Side-chain changes in a minibinder against a TerB family protein

The target is a TerB family tellurite resistance protein from Cytophagaceae, or possibly one domain of it: MELTLDIFESKKTKGVKSHINNLVAIAKSDGNFSMTEKRLIFEIGKRNGLSNDKLKTIIKSDKPIKFKVPKTDSERFDRVYDLVEMAIVEGADNENEISACIEIAEKLGFRKAIVGVLVRKLATGITGEMPKTKEELKAECADFLVF

The starting design is a minibinder of 89 residues: DELEEETEEEAEEFRPMIDYLSQTYGVDPDATLNDLVEALPPDLMEQFLDAFDGYAAQQGEELRRRARRIRRLTRRKMRAKARRRARAQ

The two are predicted to dock like this:
């Protein structure tokens, strides 16, 4: 029953599951998984087309989830943006979460030498006095999206 | 096809810039100058060079002179990268 549906699961859904798994890892990196972090994960999952029931299943499952890299630079940026948003959602003292973002972004294909520059620029852009939209930040970070 | 490997003397020469960029912009503290030249578009590399020049000018004459040497060597590497890319087309 459930196995049959998993066999026909789309590549898009597998990619989003990989992303949710990464977000959970960041949320738990300080030892807690707060209600605020849970709400943000559900928001991100819903805007990526997953139902709340599917999200609950992913979060509760002990099954390993295979890491997936999106094919386009635009999607890879979107993934890093969401990771940074998760890392900073609890406010101050997020160095563990920022480090996790950098590690995951490197696995997504961003260059090790400069991925920290990208992550910290996104963190500043989201939390500043005049917060920037994802679209504004994507435009400003275009240089990071060239290979 | 790759940029020449950095010597120990070159790595020491560039260390103040790598440290500054790491603290200010989040550059990997273990990155070499070659890593940055390969990873960055020319415009962004120039912005980092400009930022370090400004920082160095505030620190003193010795670091300002070193920043000028670093800029010259960095631009040499950037030209080598550009020539490599042109031949590959």
């Amino acid at each position: 029953m459930e196995l049959t549906l998993d066999i026909f699961e789309s590549k898009k859904t597998k990619g989003v599951k990989s992303h949710i798994n990464n977000l959970v890892a960041i949320a738990k990196s300080d030892g807690n998984f707060s209600m605020t972090e849970k709400r943000l994960i559900f928001e991100i999952g819903k805007r990526n087309g997953l139902s709340n029931d599917k999200l609950k299943t992913i979060i509760k499952s002990d099954k390993p989830i295979k890491f997936k890299v999106p094919k386009t630079d635009s999607e890879r940026f979107d993934r890093v943006y969401d990771l940074v948003e998760m890392a900073i959602v609890e406010g101050a003292d997020n160095e563990n979460e920022i480090s996790a973002c950098i590690e995951i972004a490197e696995k997504l294909g961003f260059r090790k030498a400069i991925v920290g520059v990208l992550v910290r620029k996104l963190a500043t852009g989201i939390t500043g006095e005049m917060p920037k939209t994802k679209e504004e930040l994507k435009a400003e970070c275009a240089d990071f999206l060239v290979f | 096809d790759e940029l020449e490997e950095e010597t120990e003397e070159e790595a020491e020469e560039f260390r103040p810039m790598i440290d500054y960029l790491s603290q200010t912009y989040g550059v990997d503290p273990d990155a070499t100058l070659n890593d940055l030249v390969e990873a960055l578009p020319p415009d962004l590399m120039e912005q980092f060079l400009d930022a370090f020049d400004g920082y160095a000018a505030q620190q003193g004459e010795e670091l300002r002179r070193r920043a000028r040497r670093i800029r010259r060597l960095t631009r040499r590497k950037m030209r080598a990268k550009a020539r490599r890319r042109a031949r590959a087309q």

The site on the target comprises a loop (R111, K112, A113 and I114) and the helical residues G116, V117, R120, D143 and F144. At the start, binder residues D28, A31, A39 and L40 lie against that loop, while the binder's P41 meets target D143 and its F48 meets target V117. All structures here are computed, and every verdict on binding is a prediction drawn from the modeled interface, not a measurement. Each mutant is made from, and compared with, the best design so far, called the working design.

The first mutation, F48→P, replaces a phenylalanine in the binder's third helix that rests on target V117. The mutant ranks lower than the starting design and is set aside. Proline makes no lasting contact with the target, although binder L44 now reaches target D143. Losing the ring's hydrophobic contact probably matters, and proline, which has no backbone NH, may also disturb the helix.

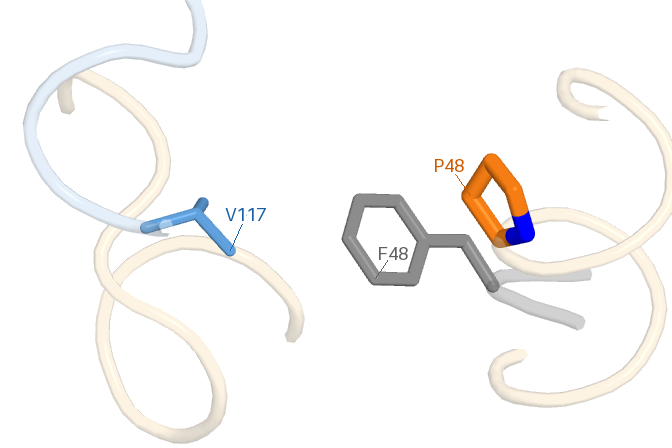
F48→P beside target V117, with the old side chain in gray, the new one in orange and the target in blue. Throughout, dashed lines are the polar contacts of just the one model drawn; only those that persist from model to model count as bonds in the text.

P41→S changes a binder loop proline that sits against target D143. This mutant ranks higher and becomes the working design. Serine keeps the contact and adds a hydrogen bond to D143, while binder L44 settles against target F144. A small hydroxyl group is a natural partner for aspartate, and proline has no donor to offer, which likely explains the gain.

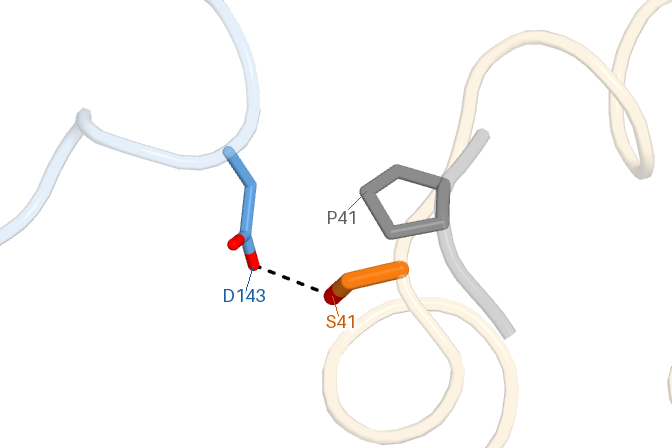
P41→S with target D143.

Next door in the binder loop, L40→S removes a leucine that leans on target I114. By the model, the mutant is more likely to bind, so the working design now carries P41→S + L40→S. Serine only grazes I114, but binder F48 gains a contact with it. One reading is that the smaller residue lets the ring fit more closely against this hydrophobic patch.

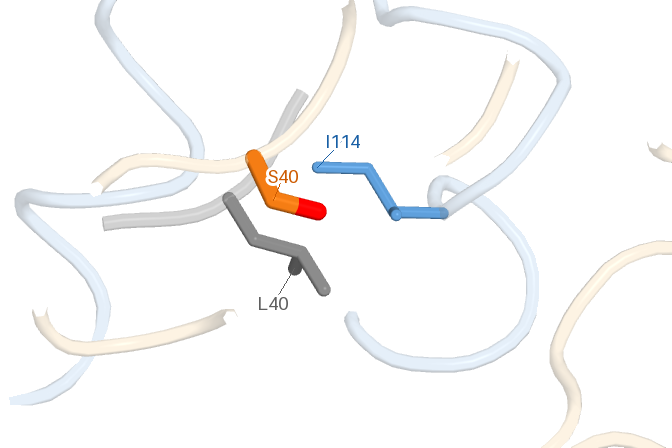
L40→S with target I114.

A39→Y puts a large aromatic residue in the binder's second helix, where alanine touches target R111 and I114. It scores below the working design. Tyrosine keeps only the R111 contact, binder F48 also leaves I114, and a backbone hydrogen bond between binder G26 and target V117 disappears. Although binder A31 gains a contact with target A113, the added bulk seems to push the binder out of position.

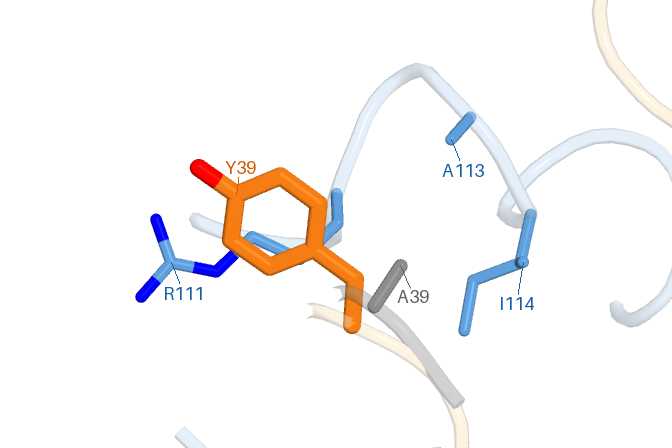
A39→Y with target R111, A113 and I114.

S41→K exchanges the serine that hydrogen-bonds to target D143 for a positively charged lysine. The mutant ranks lower. Lysine lies against target D143 and V146, but the hydrogen bond is gone and no salt bridge replaces it. Opposite charge alone is apparently not enough here, perhaps because the long side chain cannot place its amino group suitably.

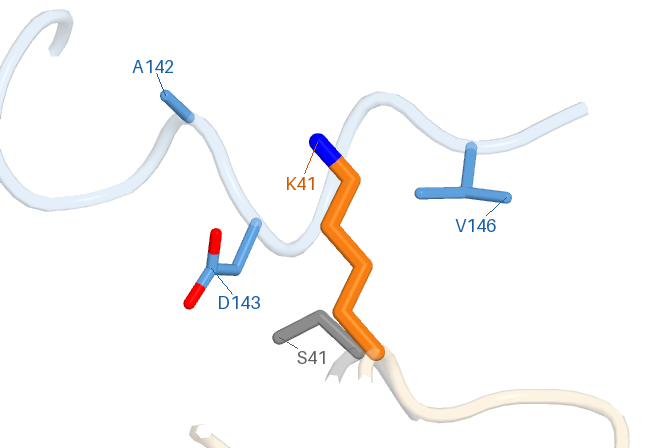
S41→K with target A142, D143 and V146.

S41→D replaces the same serine, the partner of target D143, with a short acidic residue. This mutant scores far below the working design. The aspartate touches target V146 and holds its negative charge near D143. Trading a hydrogen bond for repulsion would account for the size of the drop, and S41 is kept.

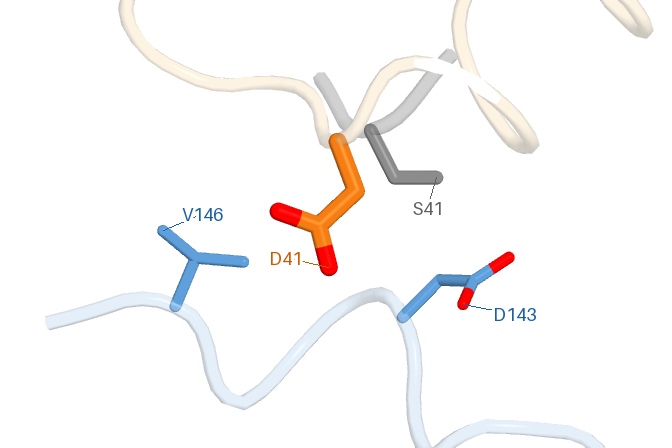
S41→D with target D143 and V146.

In the binder's second helix, L36→A shortens a leucine that only brushes target A113 and I114. The model makes this mutant less likely to bind. Alanine retains a faint contact with A113, and binder F48 loses target I114. Since the leucine has so little direct contact, its role may be to support the binder's own structure behind the interface.

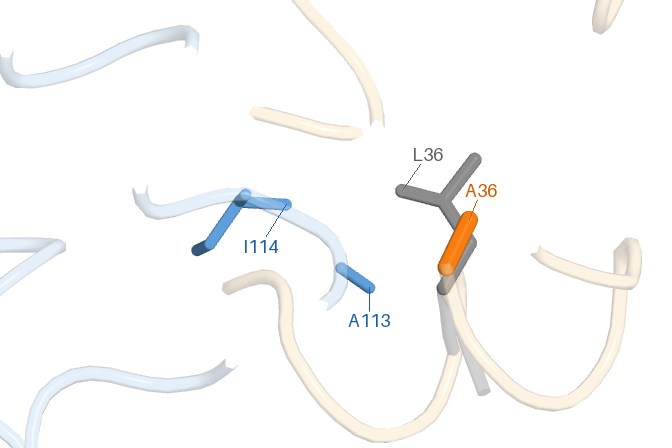
L36→A with target A113 and I114.

L36→I swaps that leucine, with its light touch on target A113 and I114, for an isomer. The ranking is about the same, and leucine stays. Like alanine, isoleucine just skims A113, and binder F48 again loses I114. The contacts therefore do not explain why the two mutants differ, but hydrophobic bulk within the binder is a plausible reason.

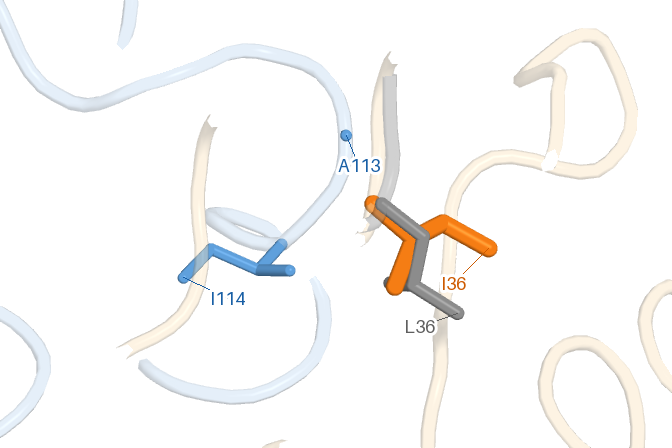
L36→I with target A113 and I114.

D28→W alters a binder loop residue that lies against target K112 and A113, forming a salt bridge with the first and a backbone-to-backbone hydrogen bond with the second. The mutant scores about level with the working design and is not adopted. Tryptophan gives up the salt bridge but preserves the packing and the backbone bond, which suggests that these matter more than the charge.

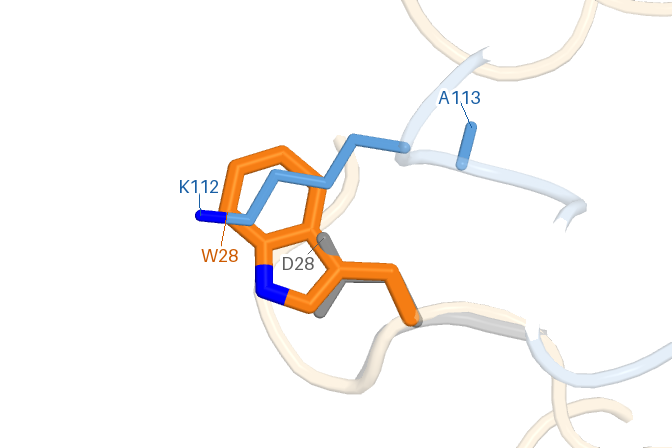
D28→W with target K112 and A113.

L44→M places a flexible methionine in the binder's third helix, where leucine contacts target F144. By the model, binding is about as likely as before, so L44 remains. Methionine reaches target I114 and D143 as well as F144, while binder F48 comes away from I114. The hydrophobic contact may simply be shared out differently.

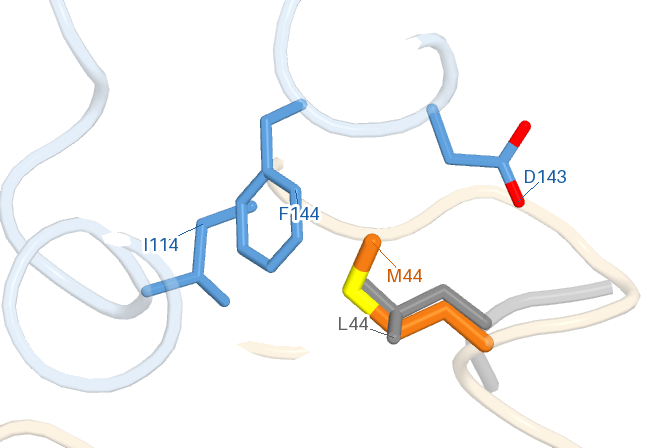
L44→M with target I114, D143 and F144.

D43→N neutralizes a binder aspartate in the third helix that sits near the like charge of target D143. The mutant ranks about the same and is not carried forward. Asparagine forms a hydrogen bond with D143, which looks favorable, so the contacts leave this outcome unexplained. Surrounding water may weaken both the old repulsion and the new bond.

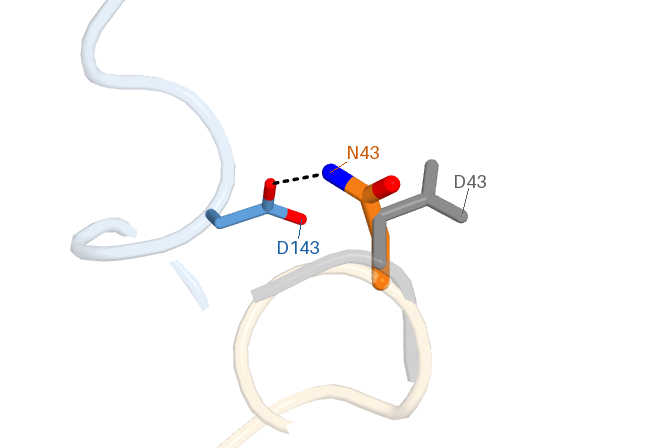
D43→N with target D143.

F48→R substitutes arginine for the binder ring that, in the working design, covers target I114 and V117. It ranks far lower. The model cannot place this mutant on the target with any confidence, so no new contacts can be described. A charged group is probably a poor match for two nonpolar side chains, and, as with proline, the phenylalanine's packing is given up.

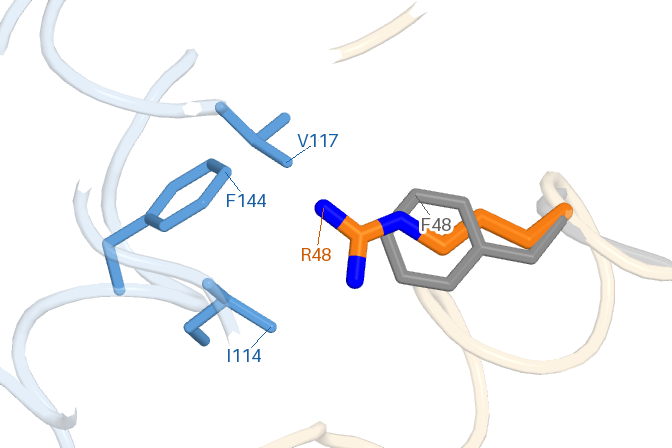
F48→R laid onto the working design's pose, with target I114, V117 and F144.

D28→K reverses the charge of the binder residue that pairs with target K112 and bonds to the backbone of target A113. The ranking hardly moves, and D28 stays. Lysine still lies against both residues and keeps the backbone hydrogen bond. With acidic, aromatic and basic residues faring alike, this position appears to depend little on the chemistry of its side chain.

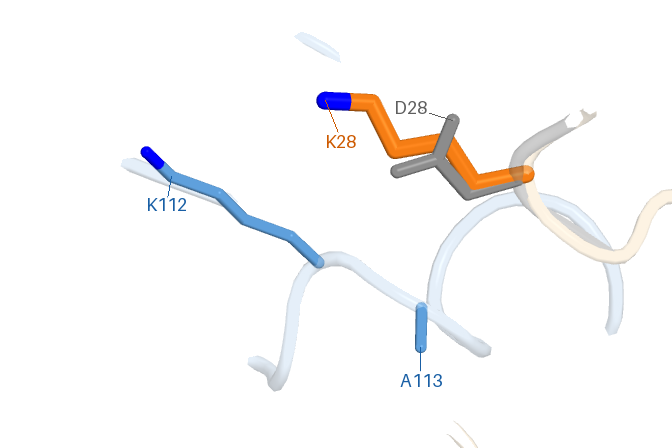
D28→K with target K112 and A113.

A57→G removes a methyl group from the binder's third helix, at a position with no persistent target contact. The mutant scores on a par with the working design, which is retained. Glycine does not engage the target either. It tends to loosen helices, but no such cost shows in this prediction.

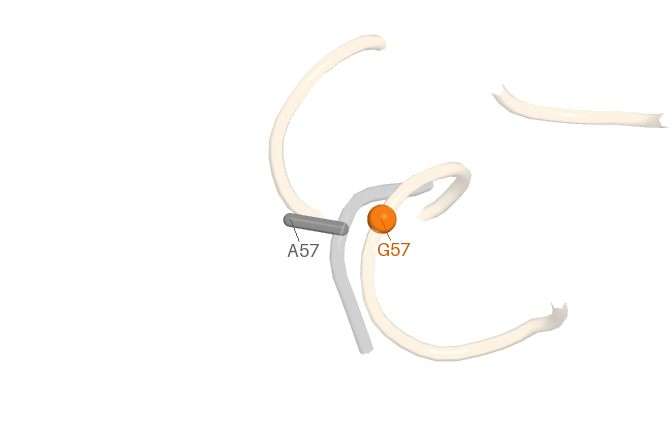
A57→G, with no target residue near enough to be drawn.

Y25→F takes the hydroxyl off a tyrosine in the binder's first helix that lightly touches target G116, V117 and R120. Predicted binding is essentially unchanged, and the mutation is not kept. Phenylalanine rests more fully on V117, but binder F48 loses target I114, so the two shifts may offset each other.

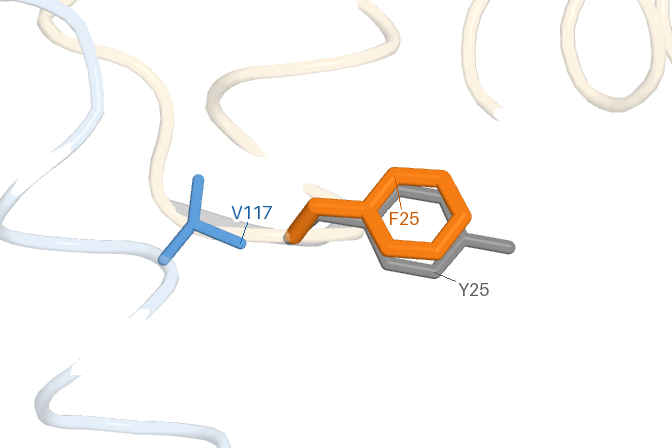
Y25→F with target V117.

T24→S trims the neighboring binder threonine, which has no stable contact with the target. This mutant ranks alongside the working design, and T24 remains. Serine likewise finds no regular partner on the target, as might be expected for a conservative mutation outside the contact surface.

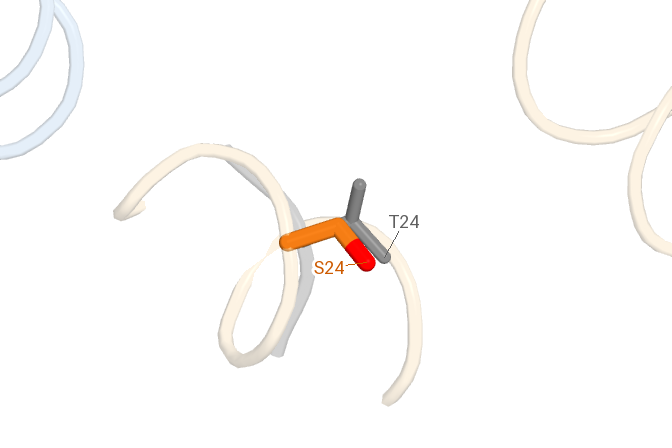
T24→S, with no target residue near enough to be drawn.

Y25→I puts a branched aliphatic residue in place of the binder tyrosine that skirts target G116, V117 and R120. It scores about the same, leaving the working design as it is. Isoleucine touches those residues just as lightly, and binder A39 gains a backbone hydrogen bond to target R111. An aromatic ring seems unnecessary at this edge of the interface.

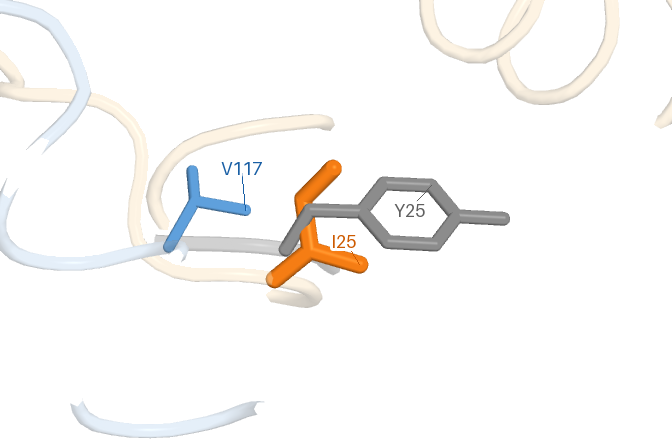
Y25→I with target V117.

The best design overall carries L40→S + P41→S and ranks far higher than the start, with a confidently predicted interface: DELEEETEEEAEEFRPMIDYLSQTYGVDPDATLNDLVEASSPDLMEQFLDAFDGYAAQQGEELRRRARRIRRLTRRKMRAKARRRARAQ

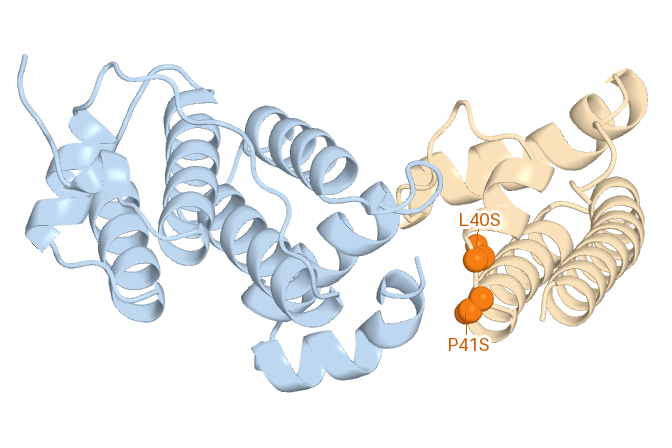
The whole final complex, with the target in pale blue, the binder in pale orange and the side chains from L40→S + P41→S as orange spheres.

The predictions favor a binder that covers the target's hydrophobic I114, V117 and F144 with nonpolar side chains. That means phenylalanine at binder position 48 and leucine or methionine at 44, with binder V27 also resting on V117. Backbone hydrogen bonds join binder G26 to target V117 and binder position 28 to target A113, while the salt bridge to target K112 appears dispensable. Facing target D143, binder position 41 does best with serine, a small neutral hydrogen-bond donor.

Elsewhere on the binder, the model prefers small residues at 39 and 40 (alanine and serine) and a bulky aliphatic one at 36, and it tolerates the mutations tried at 24, 25, 28, 43 and 57. It disfavors proline at 48, tyrosine at 39, lysine at 41 and alanine at 36. The largest predicted losses come from arginine at 48, opposite the hydrophobic patch, and aspartate at 41, beside the target's own negative charge.